User: The target is the Transposase IS200-like domain-containing protein.

Target sequence: MEKETDLRRGRHVVFNLHVHLVFVTKYRQKVFTKEILDDMQQIFESVCSDFEAQLVEFDGENDHVHLLVNYPPKVSISKLVNNLKGVSSRMIRRKNYPSIREKLWGGALWSPSYFAGSCGGAPISIIRQYIEQQNTPD

Starting minibinder: EITLAETINMPESEFTVETYRRLVDRGLQLLDEASPDEDKEVIVEMIININKRPVRVTVNDYVIR

Predicted starting complex, target first:
Amino acid sequence: MEKETDLRRGRHVVFNLHVHLVFVTKYRQKVFTKEILDDMQQIFESVCSDFEAQLVEFDGENDHVHLLVNYPPKVSISKLVNNLKGVSSRMIRRKNYPSIREKLWGGALWSPSYFAGSCGGAPISIIRQYIEQQNTPD
Amino acid sequence: EITLAETINMPESEFTVETYRRLVDRGLQLLDEASPDEDKEVIVEMIININKRPVRVTVNDYVIR
Repeated sequence: MEKETDLRRGRHVVFNLHVHLVFVTKYRQKVFTKEILDDMQQIFESVCSDFEAQLVEFDGENDHVHLLVNYPPKVSISKLVNNLKGVSSRMIRRKNYPSIREKLWGGALWSPSYFAGSCGGAPISIIRQYIEQQNTPD
Repeated sequence: EITLAETINMPESEFTVETYRRLVDRGLQLLDEASPDEDKEVIVEMIININKRPVRVTVNDYVIR
């Protein structure tokens, strides 16, 4: 999703926090395609919206994803992560993508572990540039 | 559940895409090393604080512009 949108500029979320999340697939299996990542981006955007948060940047490779999320102070990052992983796992598996079915038969999509980075006072543009530089699979 | 947290302070001039990449790469390597069998939840939390020069924005940005 090429959503370098200005939707966040006029909102009180300008006062909110950013977190850079990385989720890795179970066993680091290389299962994501561009189609899967595009579908997943839409799912993550919807979950973020339910938390009054915004997915600011998203990209991934074949075995992990990067999310940059702007969120209000009331949001628990652990609850957000649980929902991002849970909803995406259920919705993506329902689609029965061949690469996922082949390598993650019957198992969880995501590793239970994750990375969370926050950067107080930093230009978010640097984190966005980092995420844009990921090697998106075909 | 295990949380591996690190707080990093750096000046703004050192905060570049390449510096951030190294920090994230370090965090992801820790994630892989700490949970090799995928049975435990490991959270790698990285907090970067950017040390900025004193901000004069309130005087110039609000009064003049």

Advisor: Every structure and outcome here is a computed prediction, not an experimental measurement.

User: How's binding affected by F15Q/L28E/K52R?

Advisor: Very negatively, in the prediction, and no reliable complex emerges. Binder F15 normally rests against target C119, A122, P123 and I126, and binder L28 against target V22 and F115, while binder K52 only grazes target G121. Putting polar groups on two hydrophobic patches probably does the damage, though this step cannot separate the substitutions.

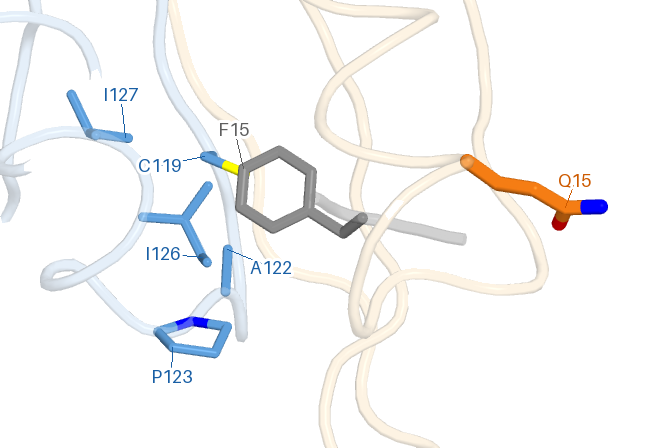
F15Q is overlaid on the earlier pose, with the old side chain gray, the new one orange, and target C119, A122, P123, I126 and I127 blue. Dashes in these pictures mark polar contacts in a single prediction; some don't hold up in repeat predictions, and the text doesn't count them.

User: Could Y20R/V24A/V42I cost the binder some of its grip?

Advisor: Yes, the predicted grip loosens greatly, and the binder's placement becomes uncertain. In the starting design, Y20 hydrogen-bonds to target H20 and lies against target I127 and Y130, with binder V24 also meeting that histidine and tyrosine. Arginine and alanine would plausibly leave this cluster poorly filled. Binder V42 bonds through its backbone, which isoleucine could in principle do too.

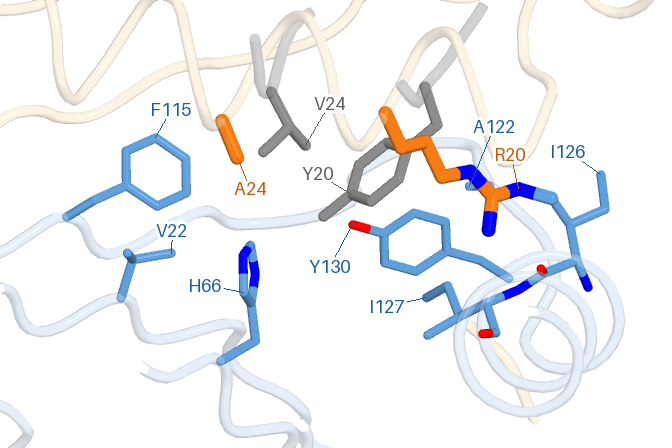
Y20R/V24A is shown with target residues including V22, F115, I127 and Y130.

User: Would the I2T/P36K variant be expected to bind less well than the running best?

Advisor: No, much better binding is predicted, and it becomes the running best. Neither position keeps contact with the target, before or after. Elsewhere, binder L31 picks up target V24, and binder V17 lets go of target Y130. These shifts do not explain so large a gain.

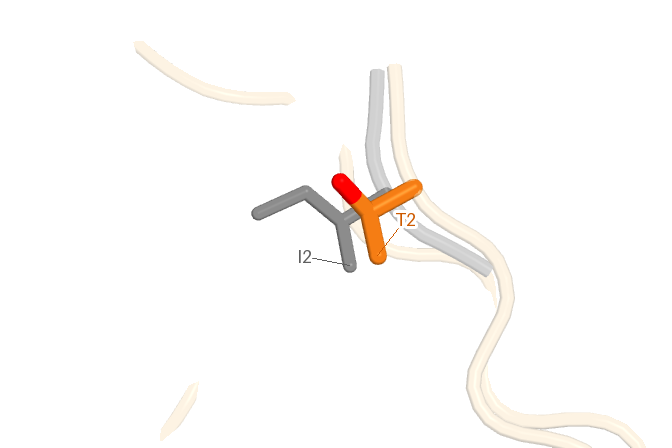
I2T is shown, with no target residue near enough to draw.

User: Might the E6Q/S13E/D61F variant be expected to bind more poorly?

Advisor: No, it is expected to bind better, so these substitutions join I2T/P36K in the running best. None engages the target directly. Binder V17 regains target Y130 and binder Y20 reaches target I126, while binder F15, L31 and E38 stop packing against target C119, V24 and K26, respectively. That mixed exchange leaves the cause unclear.

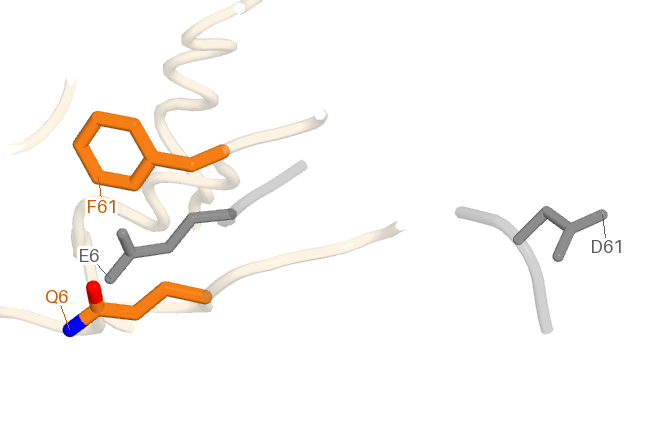
E6Q/D61F is shown with the old binder overlaid on the new pose and no target residue within drawing range.

User: Would F15L/R21K/K40E hurt how this binder sticks to the target?

Advisor: Yes, it's predicted to hurt badly. Leucine at binder position 15 only skims target A122, P123 and I126, where phenylalanine sits snugly. Binder K21 still meets target Y130 but lacks arginine's hydrogen bond to target Q133. Binder E40 retains the backbone bond to target S113. Either the lost ring or the lost hydrogen bond could matter.

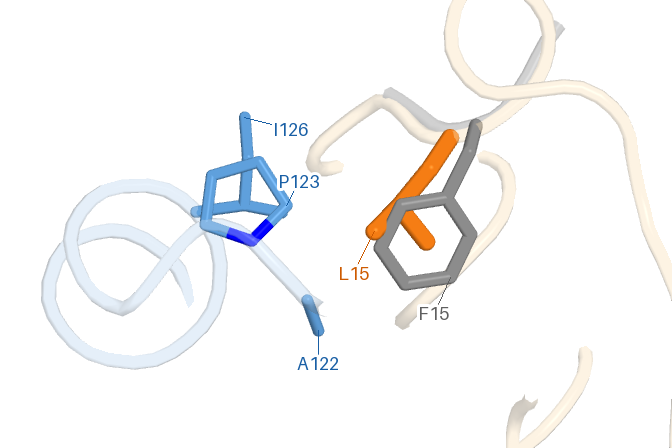
F15L is shown beside target A122, P123 and I126.

User: How's binding affected by just F15L/K40E?

Advisor: Predicted binding again falls sharply, so the loss does not require R21K. Of phenylalanine's target partners, binder L15 keeps only I126, and binder E40 now merely brushes target P112 and S113, without the backbone bond. Leucine is hydrophobic, but it probably cannot cover this patch as a broad, flat ring does.

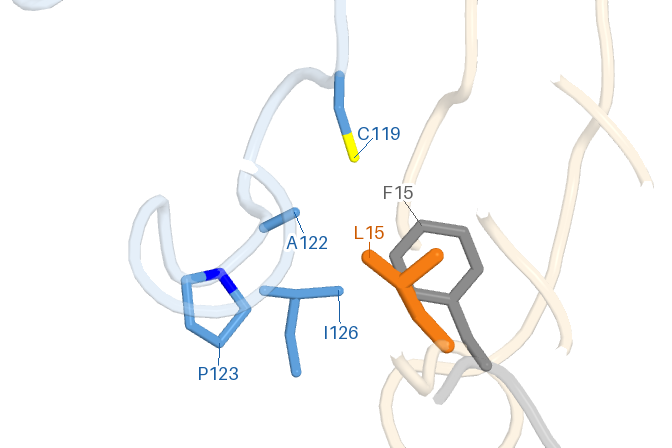
F15L appears with target C119, A122, P123 and I126.

User: Could L28Y/E41V loosen the binder's grip?

Advisor: Yes, the modelled grip is far weaker. Binder Y28 keeps target V22 but trades target F115 for H64 and H66, hydrogen-bonding to H64. Binder V24 also loses target H20, while binder V41 still lies against target P112. The bulkier tyrosine may disturb how the helix sits, at a cost its new hydrogen bond cannot repay.

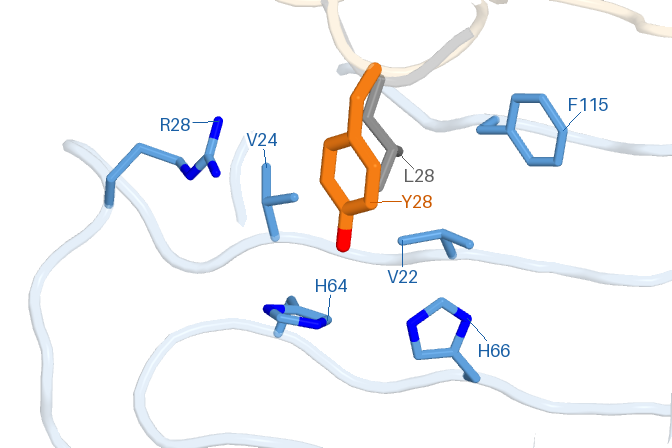
L28Y is shown among target V22, V24, R28, H64, H66 and F115.

User: Would weaker binding be expected from S35L/I50F?

Advisor: No, comparable binding is predicted, and the running best stays. Binder position 35 goes from grazing target S113 to resting on target V24. Binder F50 adds target P123 to isoleucine's partners, G121 and A122. Extra hydrophobic contact at these spots brings no evident benefit.

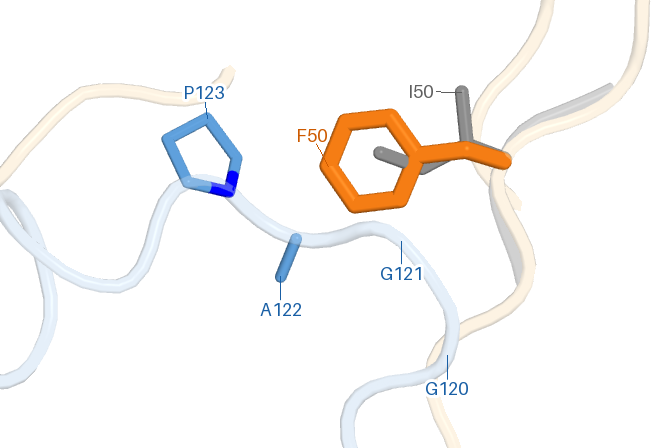
I50F is shown next to target G120, G121, A122 and P123.

User: Might F15L/K36E be expected to bind more poorly?

Advisor: Yes, much poorer binding is expected. Binder L15 again holds target I126 without A122 or P123. Binder position 36 stays off the target, although nearby E38 and K40 lose their backbone bonds to target K26 and S113. F15L is the common thread with the earlier leucine losses, making it the likely culprit, but the altered loop may contribute.

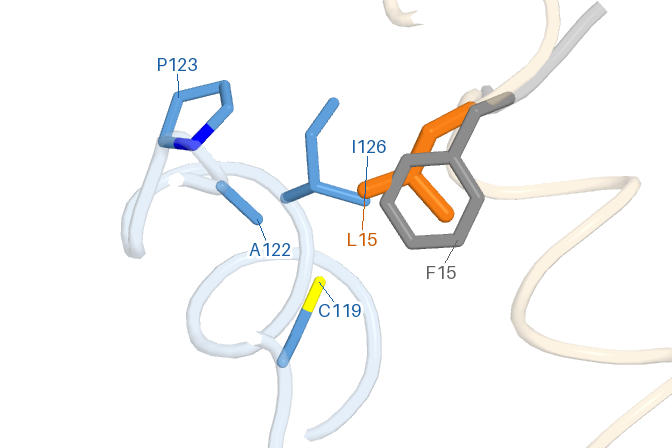
F15L is drawn against target C119, A122, P123 and I126.

User: Would V17S/L31W/I43Y hurt how the binder sticks?

Advisor: Yes, it's predicted to hurt a great deal. Binder S17 hydrogen-bonds to target Q129 but gives up target I126 and Y130. Binder W31 adds contact with target V24 and a hydrogen bond to target S113, and binder Y43 stays on target Y114. Meanwhile, binder K40 and V42 lose backbone bonds to target S113 and Y114, respectively. The larger rings may be prying apart that end of the pairing between binder and target strands.

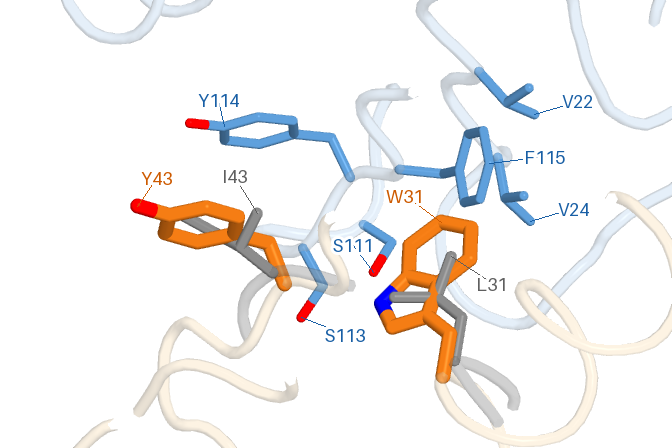
L31W/I43Y is shown with target V22, V24, S111, S113, Y114 and F115.

User: How's binding affected by Y20W/I43Y/I48T?

Advisor: Negatively, by a large predicted margin. Binder I48 pairs its backbone with target S118 and G120 and leans on target C119, whereas threonine makes only glancing contact there. Binder W20 keeps the hydrogen bond to target H20 but loses target I126, and binder Y43 remains on target Y114. Frayed strand pairing is a plausible cause, perhaps alongside a poorer fit for tryptophan.

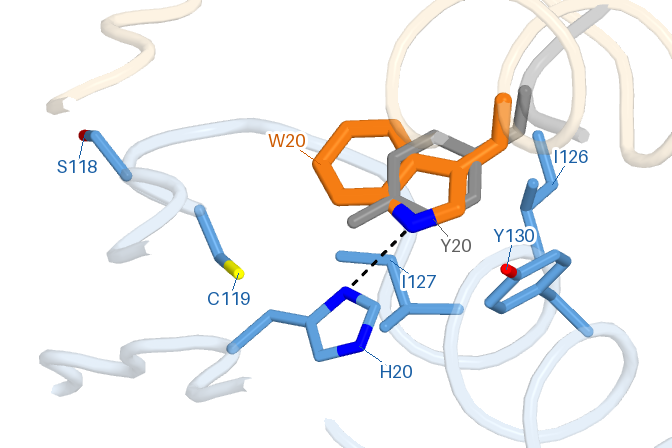
Y20W is shown amid target H20, S118, C119, I126, I127 and Y130.

User: Could V17A/R21K/E41Q cost the binder some grip?

Advisor: No, the computed grip stays about as before, and the substitutions are not kept. Binder A17 retains target Q129 but not I126 or Y130, and binder K21 lacks the bond to target Q133. Binder Q41 gains a hydrogen bond to the backbone of target P112. The lost helix contacts seem dispensable, unless that new bond offsets them.

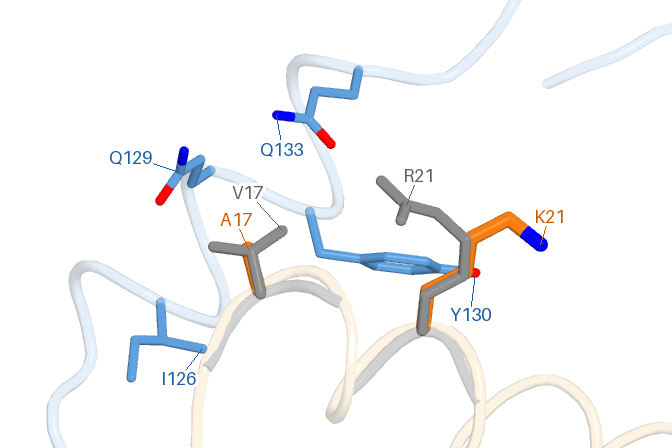
V17A/R21K appears beside target I126, Q129, Y130 and Q133.

User: Would V24W/E41W be expected to bind less well than the running best?

Advisor: Yes, far weaker binding is predicted, with no dependable bound arrangement. Binder V24 normally fits against target H20 and Y130, where there may be too little room for tryptophan. Replacing binder E41, which lies on target P112, could also play a part.

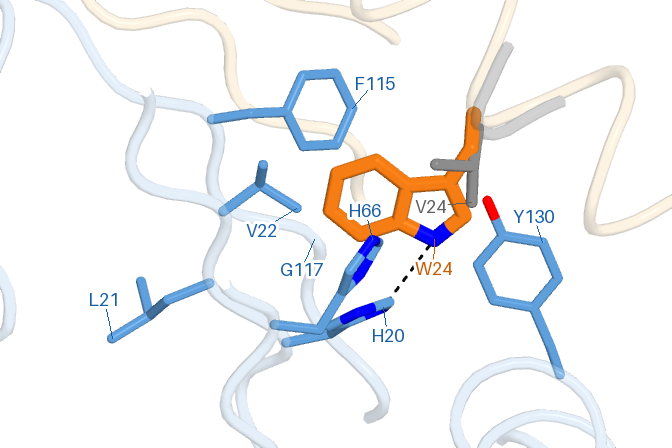
V24W is shown with target residues including H20, V22, F115 and Y130.

User: Might F15I/R21K/E45D be expected to bind more poorly?

Advisor: Yes, a large drop is expected. Binder I15 loses target A122 and scarcely reaches P123 and I126. Binder K21 again misses target Q133, and binder position 45 only grazes target A116 either way. Since R21K is tolerated in another combination, the missing aromatic ring is the likeliest explanation.

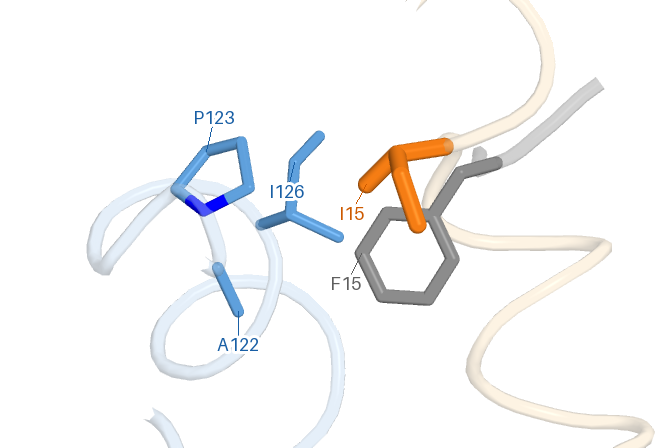
F15I is shown near target A122, P123 and I126.

User: Would N9L/E38G/T58R hurt how the binder sticks?

Advisor: No, no real effect is predicted, so the running best stands. Binder positions 9 and 58 stay clear of the target. Binder G38 gives up glutamate's contact with target Y27 but keeps the backbone bond to target K26, which suggests that this side chain adds little.

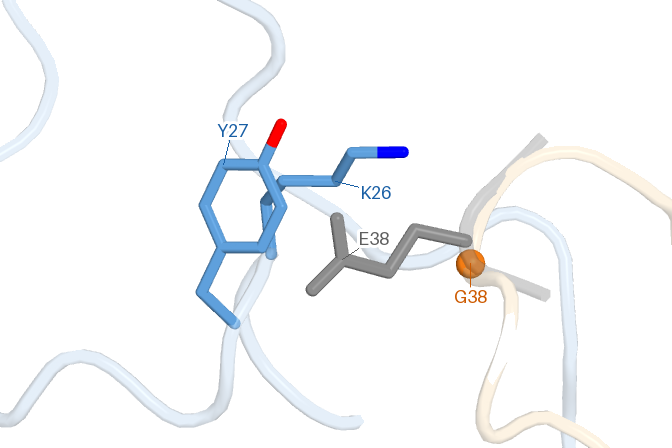
E38G is shown with target K26 and Y27.

User: How's binding affected by V17Y/I50V?

Advisor: It isn't, really, according to the prediction, and neither substitution is carried forward. Binder Y17 leaves target I126, keeps Q129 and Y130, and hydrogen-bonds to Q133. Binder V50 holds target G121 but loses A122. Both positions appear to accept a range of sizes.

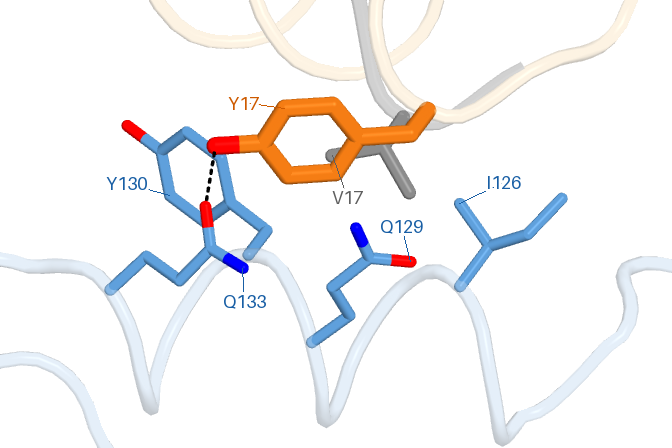
V17Y is drawn alongside target I126, Q129, Y130 and Q133.

User: Could K40N/I47N weaken the grip?

Advisor: No, the predicted grip is much the same, leaving the running best in place. Binder N40 preserves the backbone bond to target S113, which needs no particular side chain. Binder N47 turns a faint contact with target S118 into a hydrogen bond, while binder I50 slips off target G121. The new bond may do little more than replace one with water.

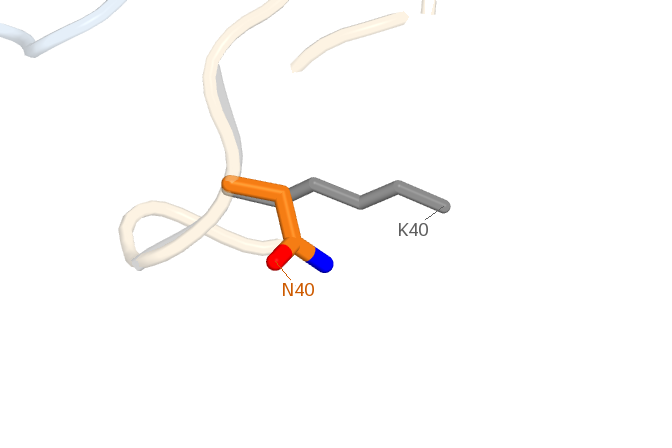
K40N is shown, with no target residue close enough to include.

User: Would D32A/D39E/E41D be expected to bind less well?

Advisor: Yes, weaker binding is predicted, though the drop is not drastic. Alanine removes the salt bridge from binder D32 to target R28. Binder E39 loses aspartate's light touch on target K26 and P112, the shorter binder D41 only skims target P112 and S113, and binder E38 loses its backbone bond to target K26. The missing charge pair and the looser loop may both contribute.

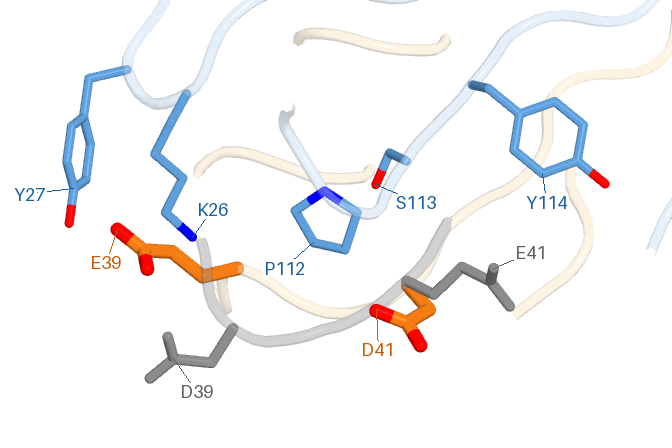
D39E/E41D is shown with target K26, Y27, P112, S113 and Y114.

User: Might Y20W/L28H/E41L be expected to bind more poorly?

Advisor: Yes, far poorer binding is expected, and the binder cannot be placed with confidence. Tryptophan may fit badly where binder Y20 nestles among target H20, I126, I127 and Y130. Histidine brings a polar ring to where binder L28 meets the hydrophobic target V22 and F115. Neither effect can be separated from that of E41L, beside target P112.

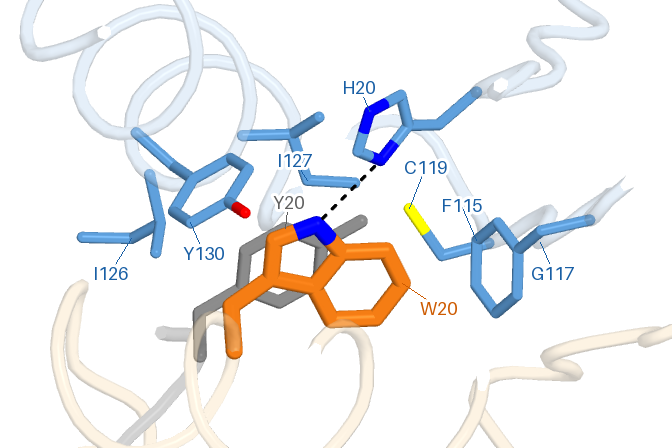
Y20W appears with target residues including H20, I126, I127 and Y130.

User: Which design comes out best overall?

Advisor: The one carrying I2T/E6Q/S13E/P36K/D61F, which is predicted to bind far better than the start.

Its sequence: ETTLAQTINMPEEEFTVETYRRLVDRGLQLLDEASKDEDKEVIVEMIININKRPVRVTVNFYVIR

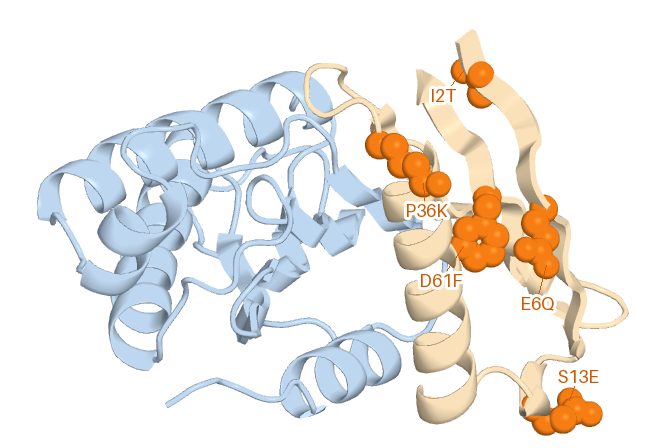
The whole final complex is shown with the target pale blue, the binder pale orange, and the side chains that differ from the start as orange spheres.

User: What does this target want from a binder?

Advisor: The predictions favor a paired strand backed by a closely fitting helix. Binder V42, V44, M46 and I48 form backbone bonds along the target from S113 to G120, with the last three also laying hydrophobic side chains on target F115 or C119. On the binder helix, the favored residues are tyrosine at 20 for target H20, I126, I127 and Y130, a compact valine at 24, and leucine at 28 for target V22 and F115. Binder L31, on target S113 and Y114, and the acidic binder D32, opposite target R28, also seem worth keeping.

The most consistent preference is for phenylalanine at binder position 15, covering target A122, P123 and I126. Because substitutions always come in groups, even that is an inference.

The predictions disfavor swapping that ring for an aliphatic or polar side chain, and they go against variants that enlarge binder positions 20, 24, 28 or 31, put charge at 20 or 28, or disturb the strand pairing. Binder positions 17, 21, 38, 47 and 50 tolerate some change, with no evident gain. The improvements come from positions without steady target contact, for reasons the contacts leave open, so the predictions favor preserving the core interface while varying the rest of the binder.